# A helical minibinder against ribosome-binding factor A

The binder covered a surface of ribosome-binding factor A formed by the C-terminal helix, a neighboring strand and nearby loops, largely hydrophobic with charged residues around the rim.

Target sequence: MDQKRLKRLEELLKEEIASLIASGEVRDPRVNTFVSVTRVEPSRDGSTAKVWVSCLSEEEGAAALAAQGLNSAAGFIQSQIGRRVRLRLTPVLRFLEDRGIREGFEMTEKIKEILKE

Starting binder: MSPVARAIRFYKRKLAEYRRLAAGLRRKIARMDPGSPRARELRRLLRGTLRFIDLYARFLPEAIRIAAQ

This is the structural model for those sequences.
């Protein structure tokens, strides 16, 4: 699969997965609408895809729990994508915690302290 | 309130917060020696803050679009 097709697949997966999460169709208590898809990386042949997720809340561990819940629902999500879009091969999904948002919260606290000075 | 509406409110709050922090950093840097190690550190923090502003600014329209579906 060439890079243009992989990029299109990446964008499609990000949009479809985000839609399923936001609509509440993923029925795992660890997954809620505060979960956001931040990055998608399909394999070169499109048979698998890594999906990074974050939770835009201050709750510790929320993104890791969301990734666990999404992995439990990965087969359901894959099936729903296959029904919604025309893909030759619907990728097997693997969900991972994106630690970048948590690092941003830590940076915020540092900046607040600097600005108090 | 619906979960999507809560997310939209949260994104708006975070975006406003990051914009205030960026403005504060800009004002503090403006009073510093441009070549100092401290000014360089604060510019690094400012760049990070601007990246998060960009991130949340992209989330908000997407959340609104999903809520309209």
């Amino acid at each position: 699969m060439d890079q243009k097709r992989l990029k299109r697949l990446e964008e499609l997966l990000k949009e479809e997965i985000a839609s399923l999460i936001a609509s509440g169709e993923v029925r795992d208590p660890r997954v809620n609408t505060f979960v956001s898809v931040t990055r998608v990386e399909p394999s070169r042949d499109g048979s698998t895809a890594k999906v990074w997720v974050s939770c835009l809340s201050e709750e510790e561990g929320a993104a890791a729990l969301a990734a666990q819940g999404l992995n439990s629902a990965a087969g359901f999500i894959q099936s729903q994508i296959g029904r919604r879009v025309r893909l030759r091969l619907t990728p097997v999904l693997r969900f991972l915690e994106d630690r970048g948002i948590r690092e941003g919260f830590e940076m915020t606290e540092k900046i607040k302290e600097i600005l108090k000075e | 309130m619906s979960p999507v509406a809560r997310a939209i409110r949260f994104y708006k709050r975070k975006l406003a917060e990051y914009r205030r922090l960026a403005a504060g950093l800009r004002r503090k840097i403006a009073r510093m020696d441009p070549g100092s190690p401290r000014a360089r550190e604060l510019r690094r923090l400012l760049r990070g803050t601007l990246r998060f502003i960009d991130l949340y600014a992209r989330f908000l329209p997407e959340a609104i679009r999903i809520a309209a579906q």

Initially, binder helix 1 laid Leu21 and Leu25 against target Ile111, while helix 2 set Leu45 and Phe52 along the same target helix and Phe59 against target Ser36 and Leu56. All structures and outcomes here were computed for the modelled interface, not measured. Each variant was built on and compared with the reference, the best design up to that point.

## The C-terminal helix and neighboring strand

The pair p.Ala7Met and p.Leu21Ala was predicted to be deleterious, and no reliable binding mode emerged. Binder Ala7 had made no lasting contact, whereas Leu21 had rested on target Thr108 and Ile111, so trimming it plausibly removed useful hydrophobic packing.

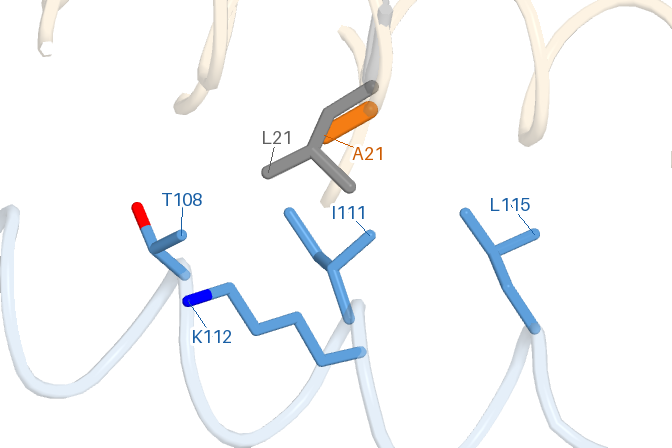
The p.Leu21Ala swap, old side chain gray and new orange, with target Thr108, Ile111, Lys112 and Leu115 in blue. Dashes in these pictures mark polar contacts in a single prediction; the discussion ignores those that don't recur across predictions.

Combining p.Leu42Asn with p.Phe59Leu gave a better predicted binder, which became the reference. Both positions loosened their hold: Asn42 only grazed target Ile114, and Leu59 only brushed target Ser36 and Val37. Meanwhile binder Tyr18 settled on target Thr108, and binder Tyr11 left target Leu56. These contacts did not clearly explain the gain.

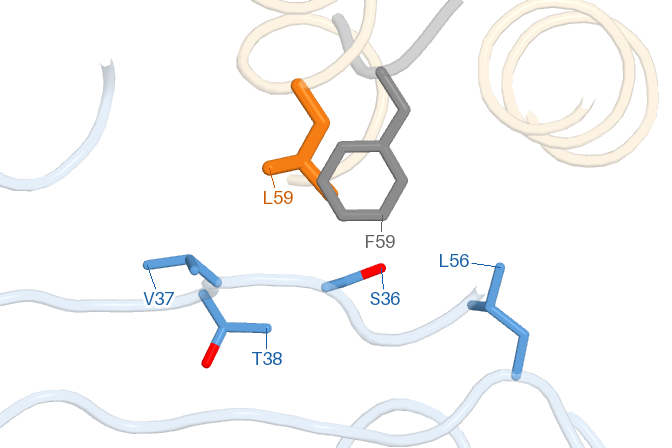
The p.Phe59Leu swap beside target Ser36, Val37, Thr38 and Leu56.

Together, p.Leu21Trp, p.Lys28Gly and p.Glu41Ser were predicted to destabilize the complex severely, leaving its geometry uncertain. Binder Lys28 had lain against target Ile114 and hydrogen-bonded to its backbone, beyond the reach of glycine. Tryptophan may also have crowded target Thr108 and Ile111, while binder Glu41 had little contact to lose.

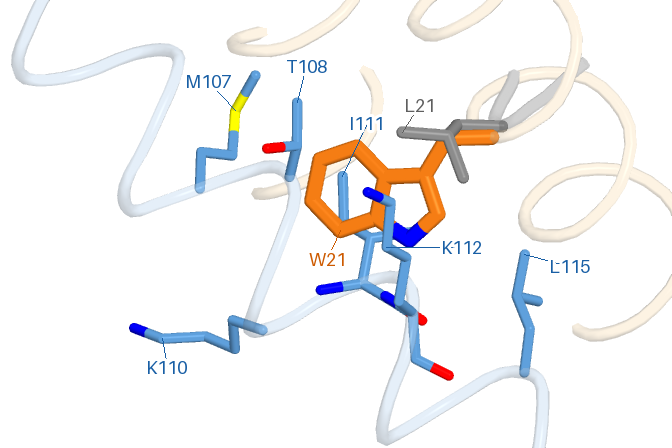
The p.Leu21Trp swap, overlaid on the reference pose, near target Thr108, Ile111 and Leu115.

The variant carrying p.Leu25Phe, p.Phe52Leu and p.Arg58Gln was computed to be highly unfavorable and could not be placed reliably. Binder Phe52 had covered target Gly100, Gly104 and Met107, where the glycines leave a flat surface suited to a ring. Losing that ring, or adding bulk against target Ile111, perhaps outweighed any relief of repulsion between binder Arg58 and target Lys14.

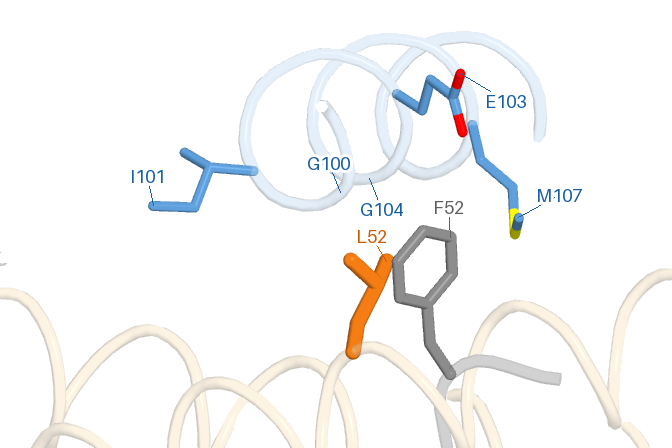
The p.Phe52Leu swap facing target Gly100, Gly104 and Met107.

With p.Leu45Met, p.Phe52Ser and p.Leu55His, the design was a far poorer predicted binder with no dependable orientation. Binder Leu45 had leaned on target Lys110 and Ile111, and binder Leu55 had skimmed target Thr38 and Ile101. Polar residues at 52 and 55 probably eroded the hydrophobic face of helix 2.

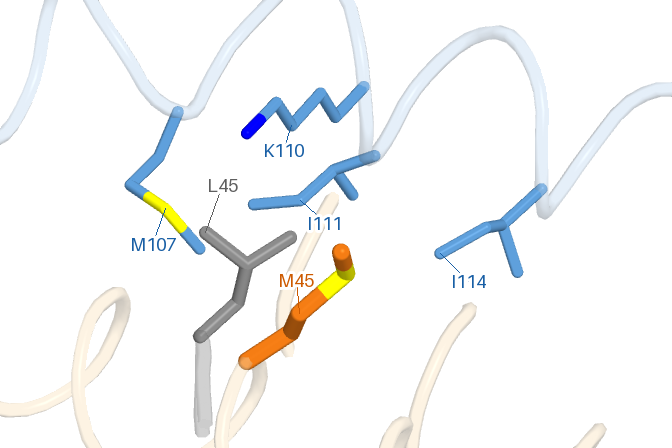
The p.Leu45Met swap among target Met107, Lys110, Ile111 and Ile114.

The swaps p.Phe10His, p.Lys28Arg and p.Leu45Pro were predicted to be strongly deleterious, again without a trustworthy model. Binder Phe10 had touched target Leu56 and Phe105, and arginine kept the charge at 28. Proline was the likeliest culprit, since it replaced a packing leucine and cannot donate a helical backbone hydrogen bond.

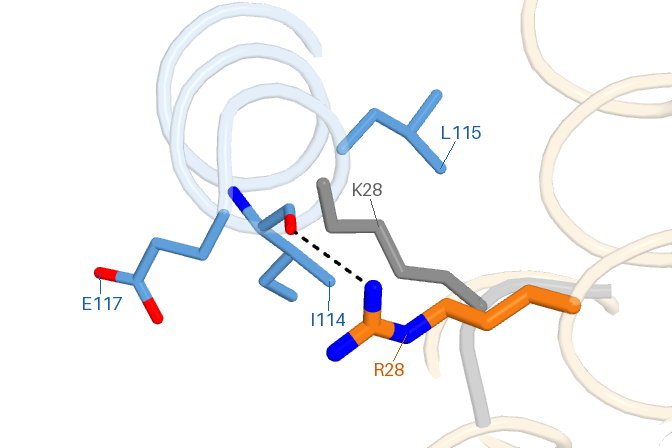
The p.Lys28Arg swap near target Ile114, Leu115 and Glu117.

Pairing p.Phe10Val with p.Lys28Leu was computed to be unfavorable. Binder Leu28 met target Leu115 but gave up the hydrogen bond to Ile114, and binder Val10 exchanged target Leu56 and Phe105 for Glu58. The binder shifted, bringing its Ala7 and Tyr11 onto target Leu56 while shedding packing at target Thr108 and Ile111, apparently a poor trade.

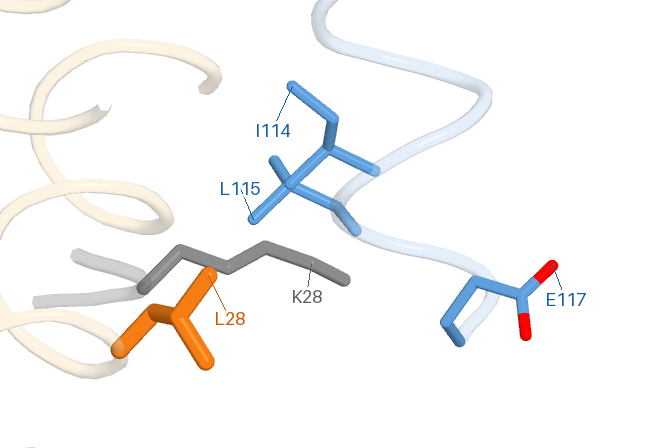
The p.Lys28Leu swap near target Ile114, Leu115 and Glu117.

## The N-terminal helix, loops and central patch

The combination of p.Ala16Pro, p.Glu62Gln and p.Ile66Arg was predicted to destabilize the complex greatly, and the binder found no convincing position. Its Glu62 and Ile66 had contacted target Lys14 and Ala18, respectively. Binder Ala16 had no steady partner, but proline there could have distorted helix 1.

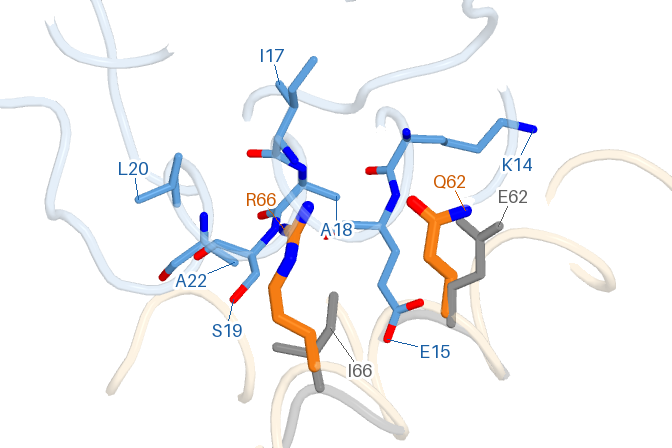
The p.Ile66Arg and p.Glu62Gln swaps, overlaid on the reference pose, by target Lys14, Glu15 and Ala18.

Introducing p.Leu21Phe, p.Phe52Ile and p.Tyr56Phe produced a much poorer predicted binder whose placement was unresolved. All three sites stayed hydrophobic, which pointed to shape: a rigid ring replaced leucine against target Thr108 and Ile111, and a branched chain replaced the ring over target Gly104. Binder Tyr56 had only grazed target Ile101.

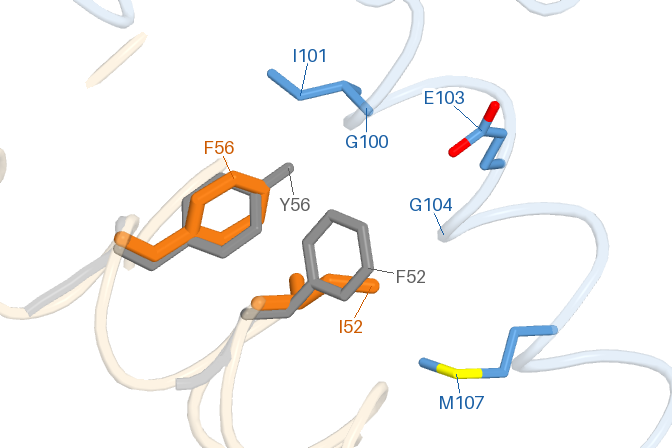
The p.Phe52Ile and p.Tyr56Phe swaps, overlaid on the reference pose, by target Ile101, Gly104 and Met107.

The set p.Phe10His, p.Tyr11Arg and p.Ile66Arg was predicted to be strongly beneficial and was carried forward. Where binder Tyr11 had hydrogen-bonded to target Ser36, Arg11 lay on target Phe34 and bonded to the backbone of Cys55 and Leu56. Binder Arg66 kept the packing on target Ala18 and added a salt bridge to Glu15. Arginine, with its aliphatic stem and charged tip, seemed to suit both sites.

The binder also moved: His10 left the interface, Ile8 reached target Phe34, Phe52 came off target Gly100 and Met107, and binder Lys14 traded target Phe105 for a salt bridge to Glu58, albeit near target Lys112. Because His10 and Arg66 had each appeared in a poor variant, suspicion for those results fell further on the prolines.

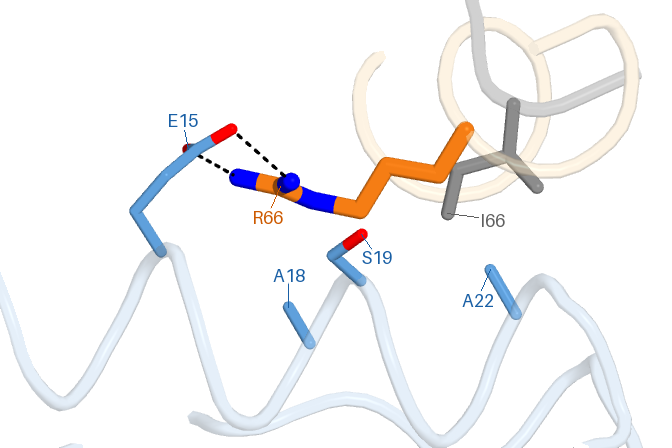
The p.Ile66Arg swap, with the old binder overlaid on the new pose, by target Glu15, Ala18, Ser19 and Ala22.

Adding p.Arg9Glu, p.Arg58Lys and p.Pro61Gly was predicted to stabilize the complex, making this variant the reference. Binder positions 9 and 61 stayed out of contact, and Lys58 approached the like-charged target Lys14, so the benefit was probably indirect. Removing proline may have let helix 2 settle, as its Leu59 gained packing on target Ser36 and Ile101, and its Leu60 on target Leu56.

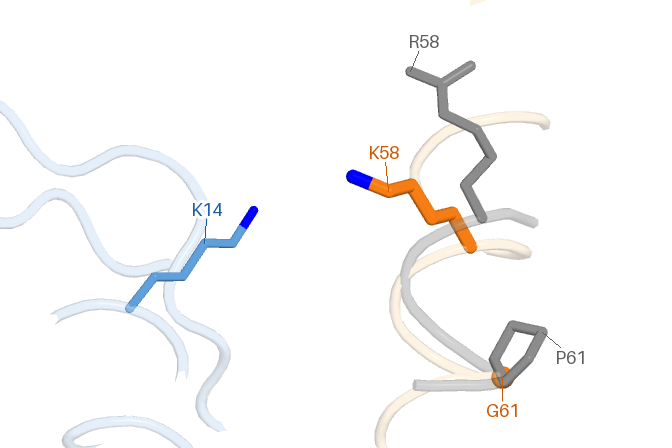
The p.Arg58Lys and p.Pro61Gly swaps with target Lys14.

A variant with p.Phe52Ser and p.Leu59Asn was a poorer predicted binder. Binder Phe52 had spanned target Ile101, Gly104, Phe105 and Thr108, whereas serine merely hydrogen-bonded to the Gly100 backbone. Binder Asn59 bonded to target Ser54 but lost Thr38 and Ile101. The new polar contacts seemingly did not repay the lost burial.

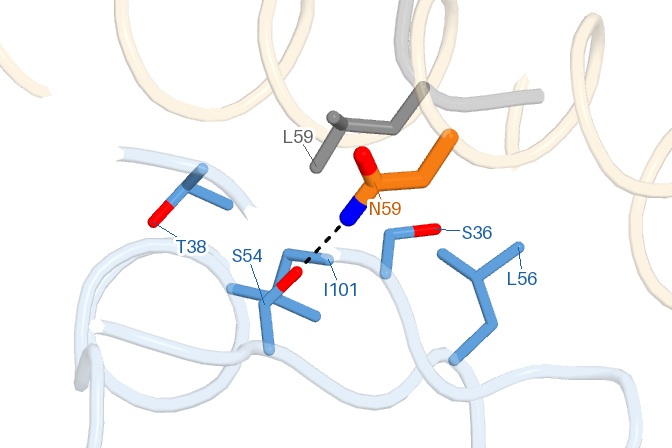
The p.Leu59Asn swap among target Ser36, Thr38, Ser54, Leu56 and Ile101.

## The target's Ile111 ridge and Phe34–Leu56 patch

The swaps p.Val4Glu, p.Leu45Gln and p.Tyr56Met were computed to be very unfavorable. Binder Gln45 retained target Lys110 but released Met107 and Ile111, and binder Met56 lost the tyrosine's hold on target Leu56 and Phe105. Position 4 gave up a glancing contact with target Phe34. A salt bridge gained between binder Glu41 and target Lys110 appeared no substitute for this hydrophobic packing.

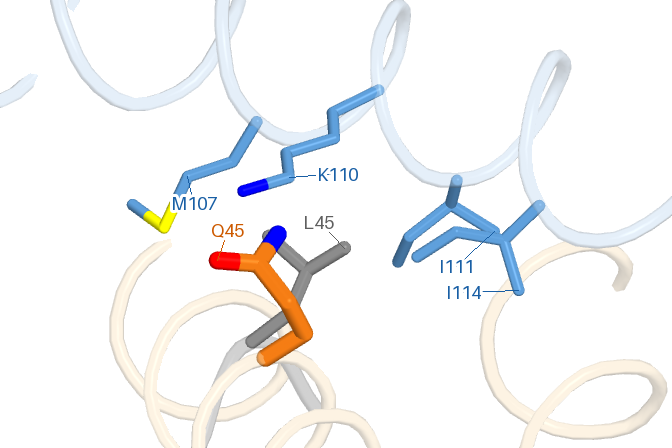
The p.Leu45Gln swap beside target Met107, Lys110, Ile111 and Ile114.

Bringing in p.Leu25Pro, p.Phe52Ile and p.Arg66Asn was predicted to be severely deleterious, with no credible docked arrangement. Proline threatened helix 1 where it met target Ile111, isoleucine removed the central ring, and asparagine could not form a salt bridge with target Glu15. Any of these could have contributed.

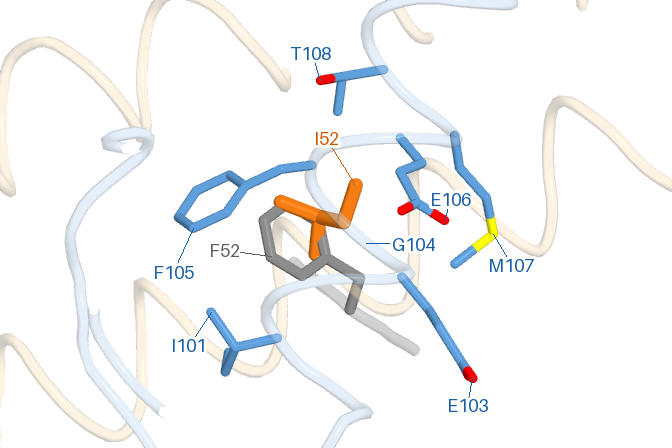
The p.Phe52Ile swap, overlaid on the reference pose, by target Ile101, Gly104, Phe105 and Thr108.

The variant bearing p.Arg11Asp, p.Leu21Ser and p.Lys28Leu was a far poorer predicted binder. Binder Asp11 still touched target Leu56 but lost its backbone hydrogen bond and the Phe34 contact. Binder Ser21 scarcely reached target Ile111 and Leu115, and Leu28 forfeited the bonds to target Ile114 and Glu117. Helix 1 thus appeared loosened along its length.

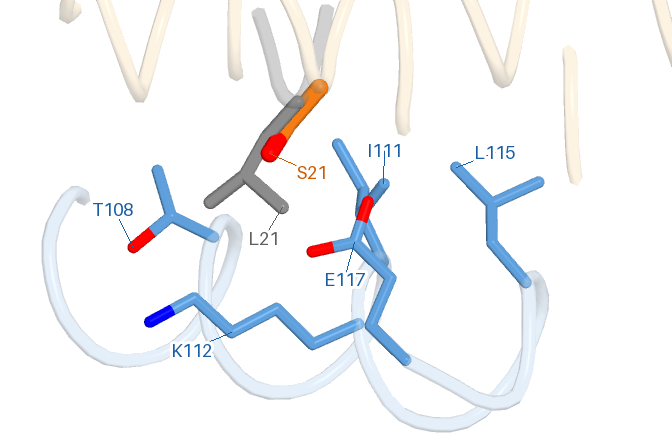
The p.Leu21Ser swap facing target Thr108, Ile111, Lys112 and Leu115.

Taken together, p.Arg11Met, p.Lys14Gln and p.Thr49Tyr were predicted to be roughly neutral, and the reference stood. Binder Met11 preserved packing on target Phe34 and Leu56 without the backbone bond, and Gln14 replaced the salt bridge to target Glu58 with a hydrogen bond. Binder Tyr49 extended beyond target Ile111 to Met107 and Thr108, hydrogen-bonding to the latter, but binder Leu21 and Phe52 lost that threonine. Gains and losses may have cancelled.

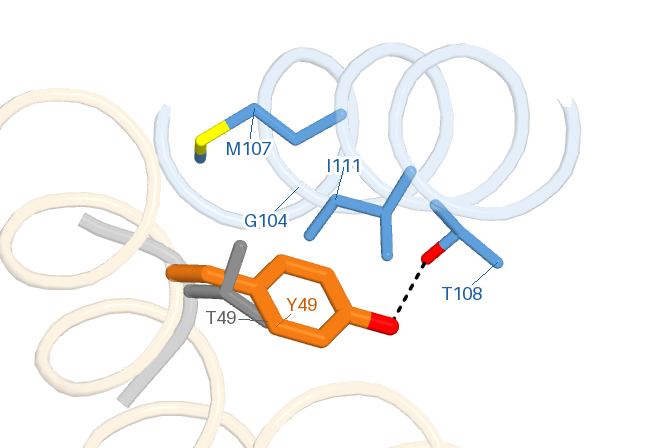
The p.Thr49Tyr swap beside target Gly104, Met107, Thr108 and Ile111.

The trio p.Arg11Leu, p.Arg38Glu and p.Gly48Gln was predicted to destabilize the complex sharply. Binder Leu11 hardly reached target Leu56, and reversing the charge at 38 abolished a salt bridge to target Glu117. Although Gln48 gained packing on target Met107, the binder shifted, pulling its Ala7 and Ile8 off target Phe34. Weakened anchors at both ends were a plausible cause.

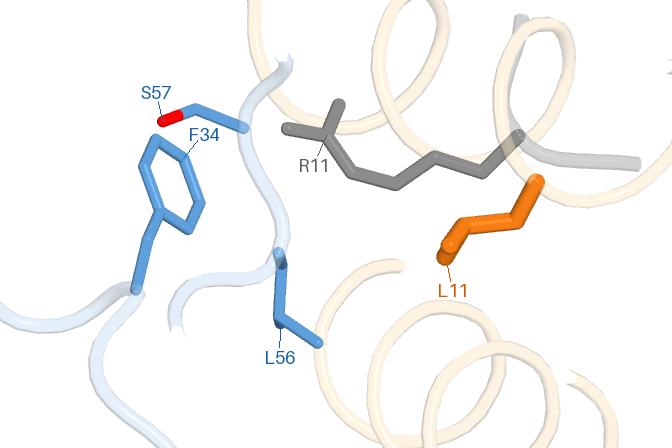
The p.Arg11Leu swap near target Phe34, Leu56 and Ser57.

A design with p.Arg11Met, p.Leu25Ser and p.Phe52Trp was computed to be unfavorable. Binder Trp52 kept the phenylalanine's partners, added target Met107 and bonded to the Ile101 backbone. However, binder Leu21 came away from target Thr108 and Ile111, Met11 lacked arginine's hydrogen bond, and Ser25 offered target Ile111 only a small polar group. These losses presumably outweighed any benefit of the larger ring.

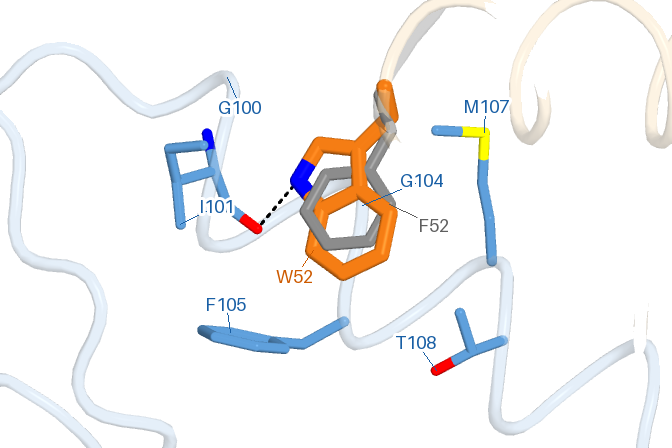
The p.Phe52Trp swap over target Ile101, Gly104, Phe105, Met107 and Thr108.

Combining p.Arg11Leu, p.Leu25Asn and p.Tyr56Met was predicted to be highly deleterious and yielded no well-defined complex. The swaps removed the group that bonded to the target Leu56 backbone, put an amide where leucine had met target Ile111, and took a ring from target Leu56 and Phe105. Their separate costs could not be resolved.

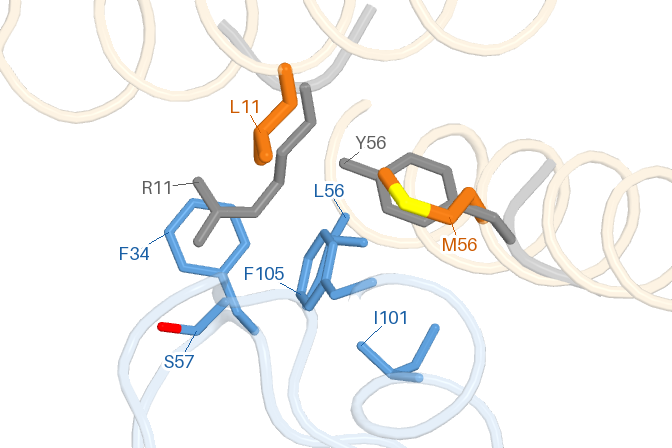
The p.Tyr56Met and p.Arg11Leu swaps by target Phe34, Leu56, Ile101 and Phe105.

## The whole interface

The best design, a far better predicted binder than the start, carried p.Arg9Glu, p.Phe10His, p.Tyr11Arg, p.Leu42Asn, p.Arg58Lys, p.Phe59Leu, p.Pro61Gly and p.Ile66Arg.

Final binder: MSPVARAIEHRKRKLAEYRRLAAGLRRKIARMDPGSPRARENRRLLRGTLRFIDLYAKLLGEAIRRAAQ

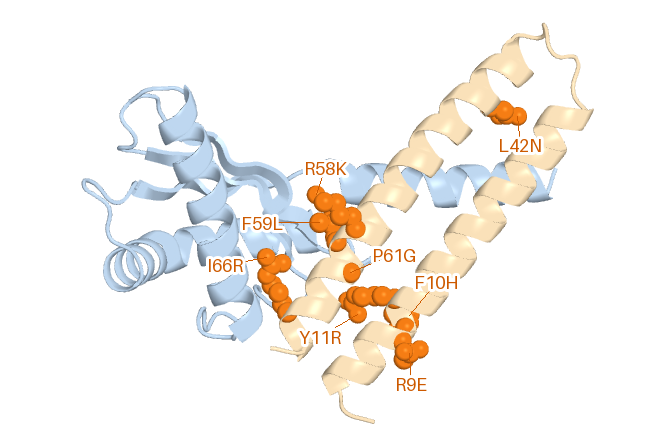
The final complex, target pale blue and binder pale orange, with side chains that differ from the start as orange spheres.

The predictions favored a continuous hydrophobic center: binder leucines at 21, 25 and 45 around target Ile111, an aromatic ring at 52 over target Gly104, and binder Tyr56, Leu59 and Leu60 around target Leu56. At the edges they favored long basic side chains, with binder Arg11 on target Phe34 and the Leu56 backbone, binder Arg66 at target Glu15, and binder Lys28 and Arg38 at target Glu117.

They generally disfavored prolines introduced into either helix, small or polar residues in the center, and acidic residues replacing those basic anchors. Extra hydrogen bonds did not appear to make up for lost packing. Since every variant combined swaps, these preferences remained inferences about each position.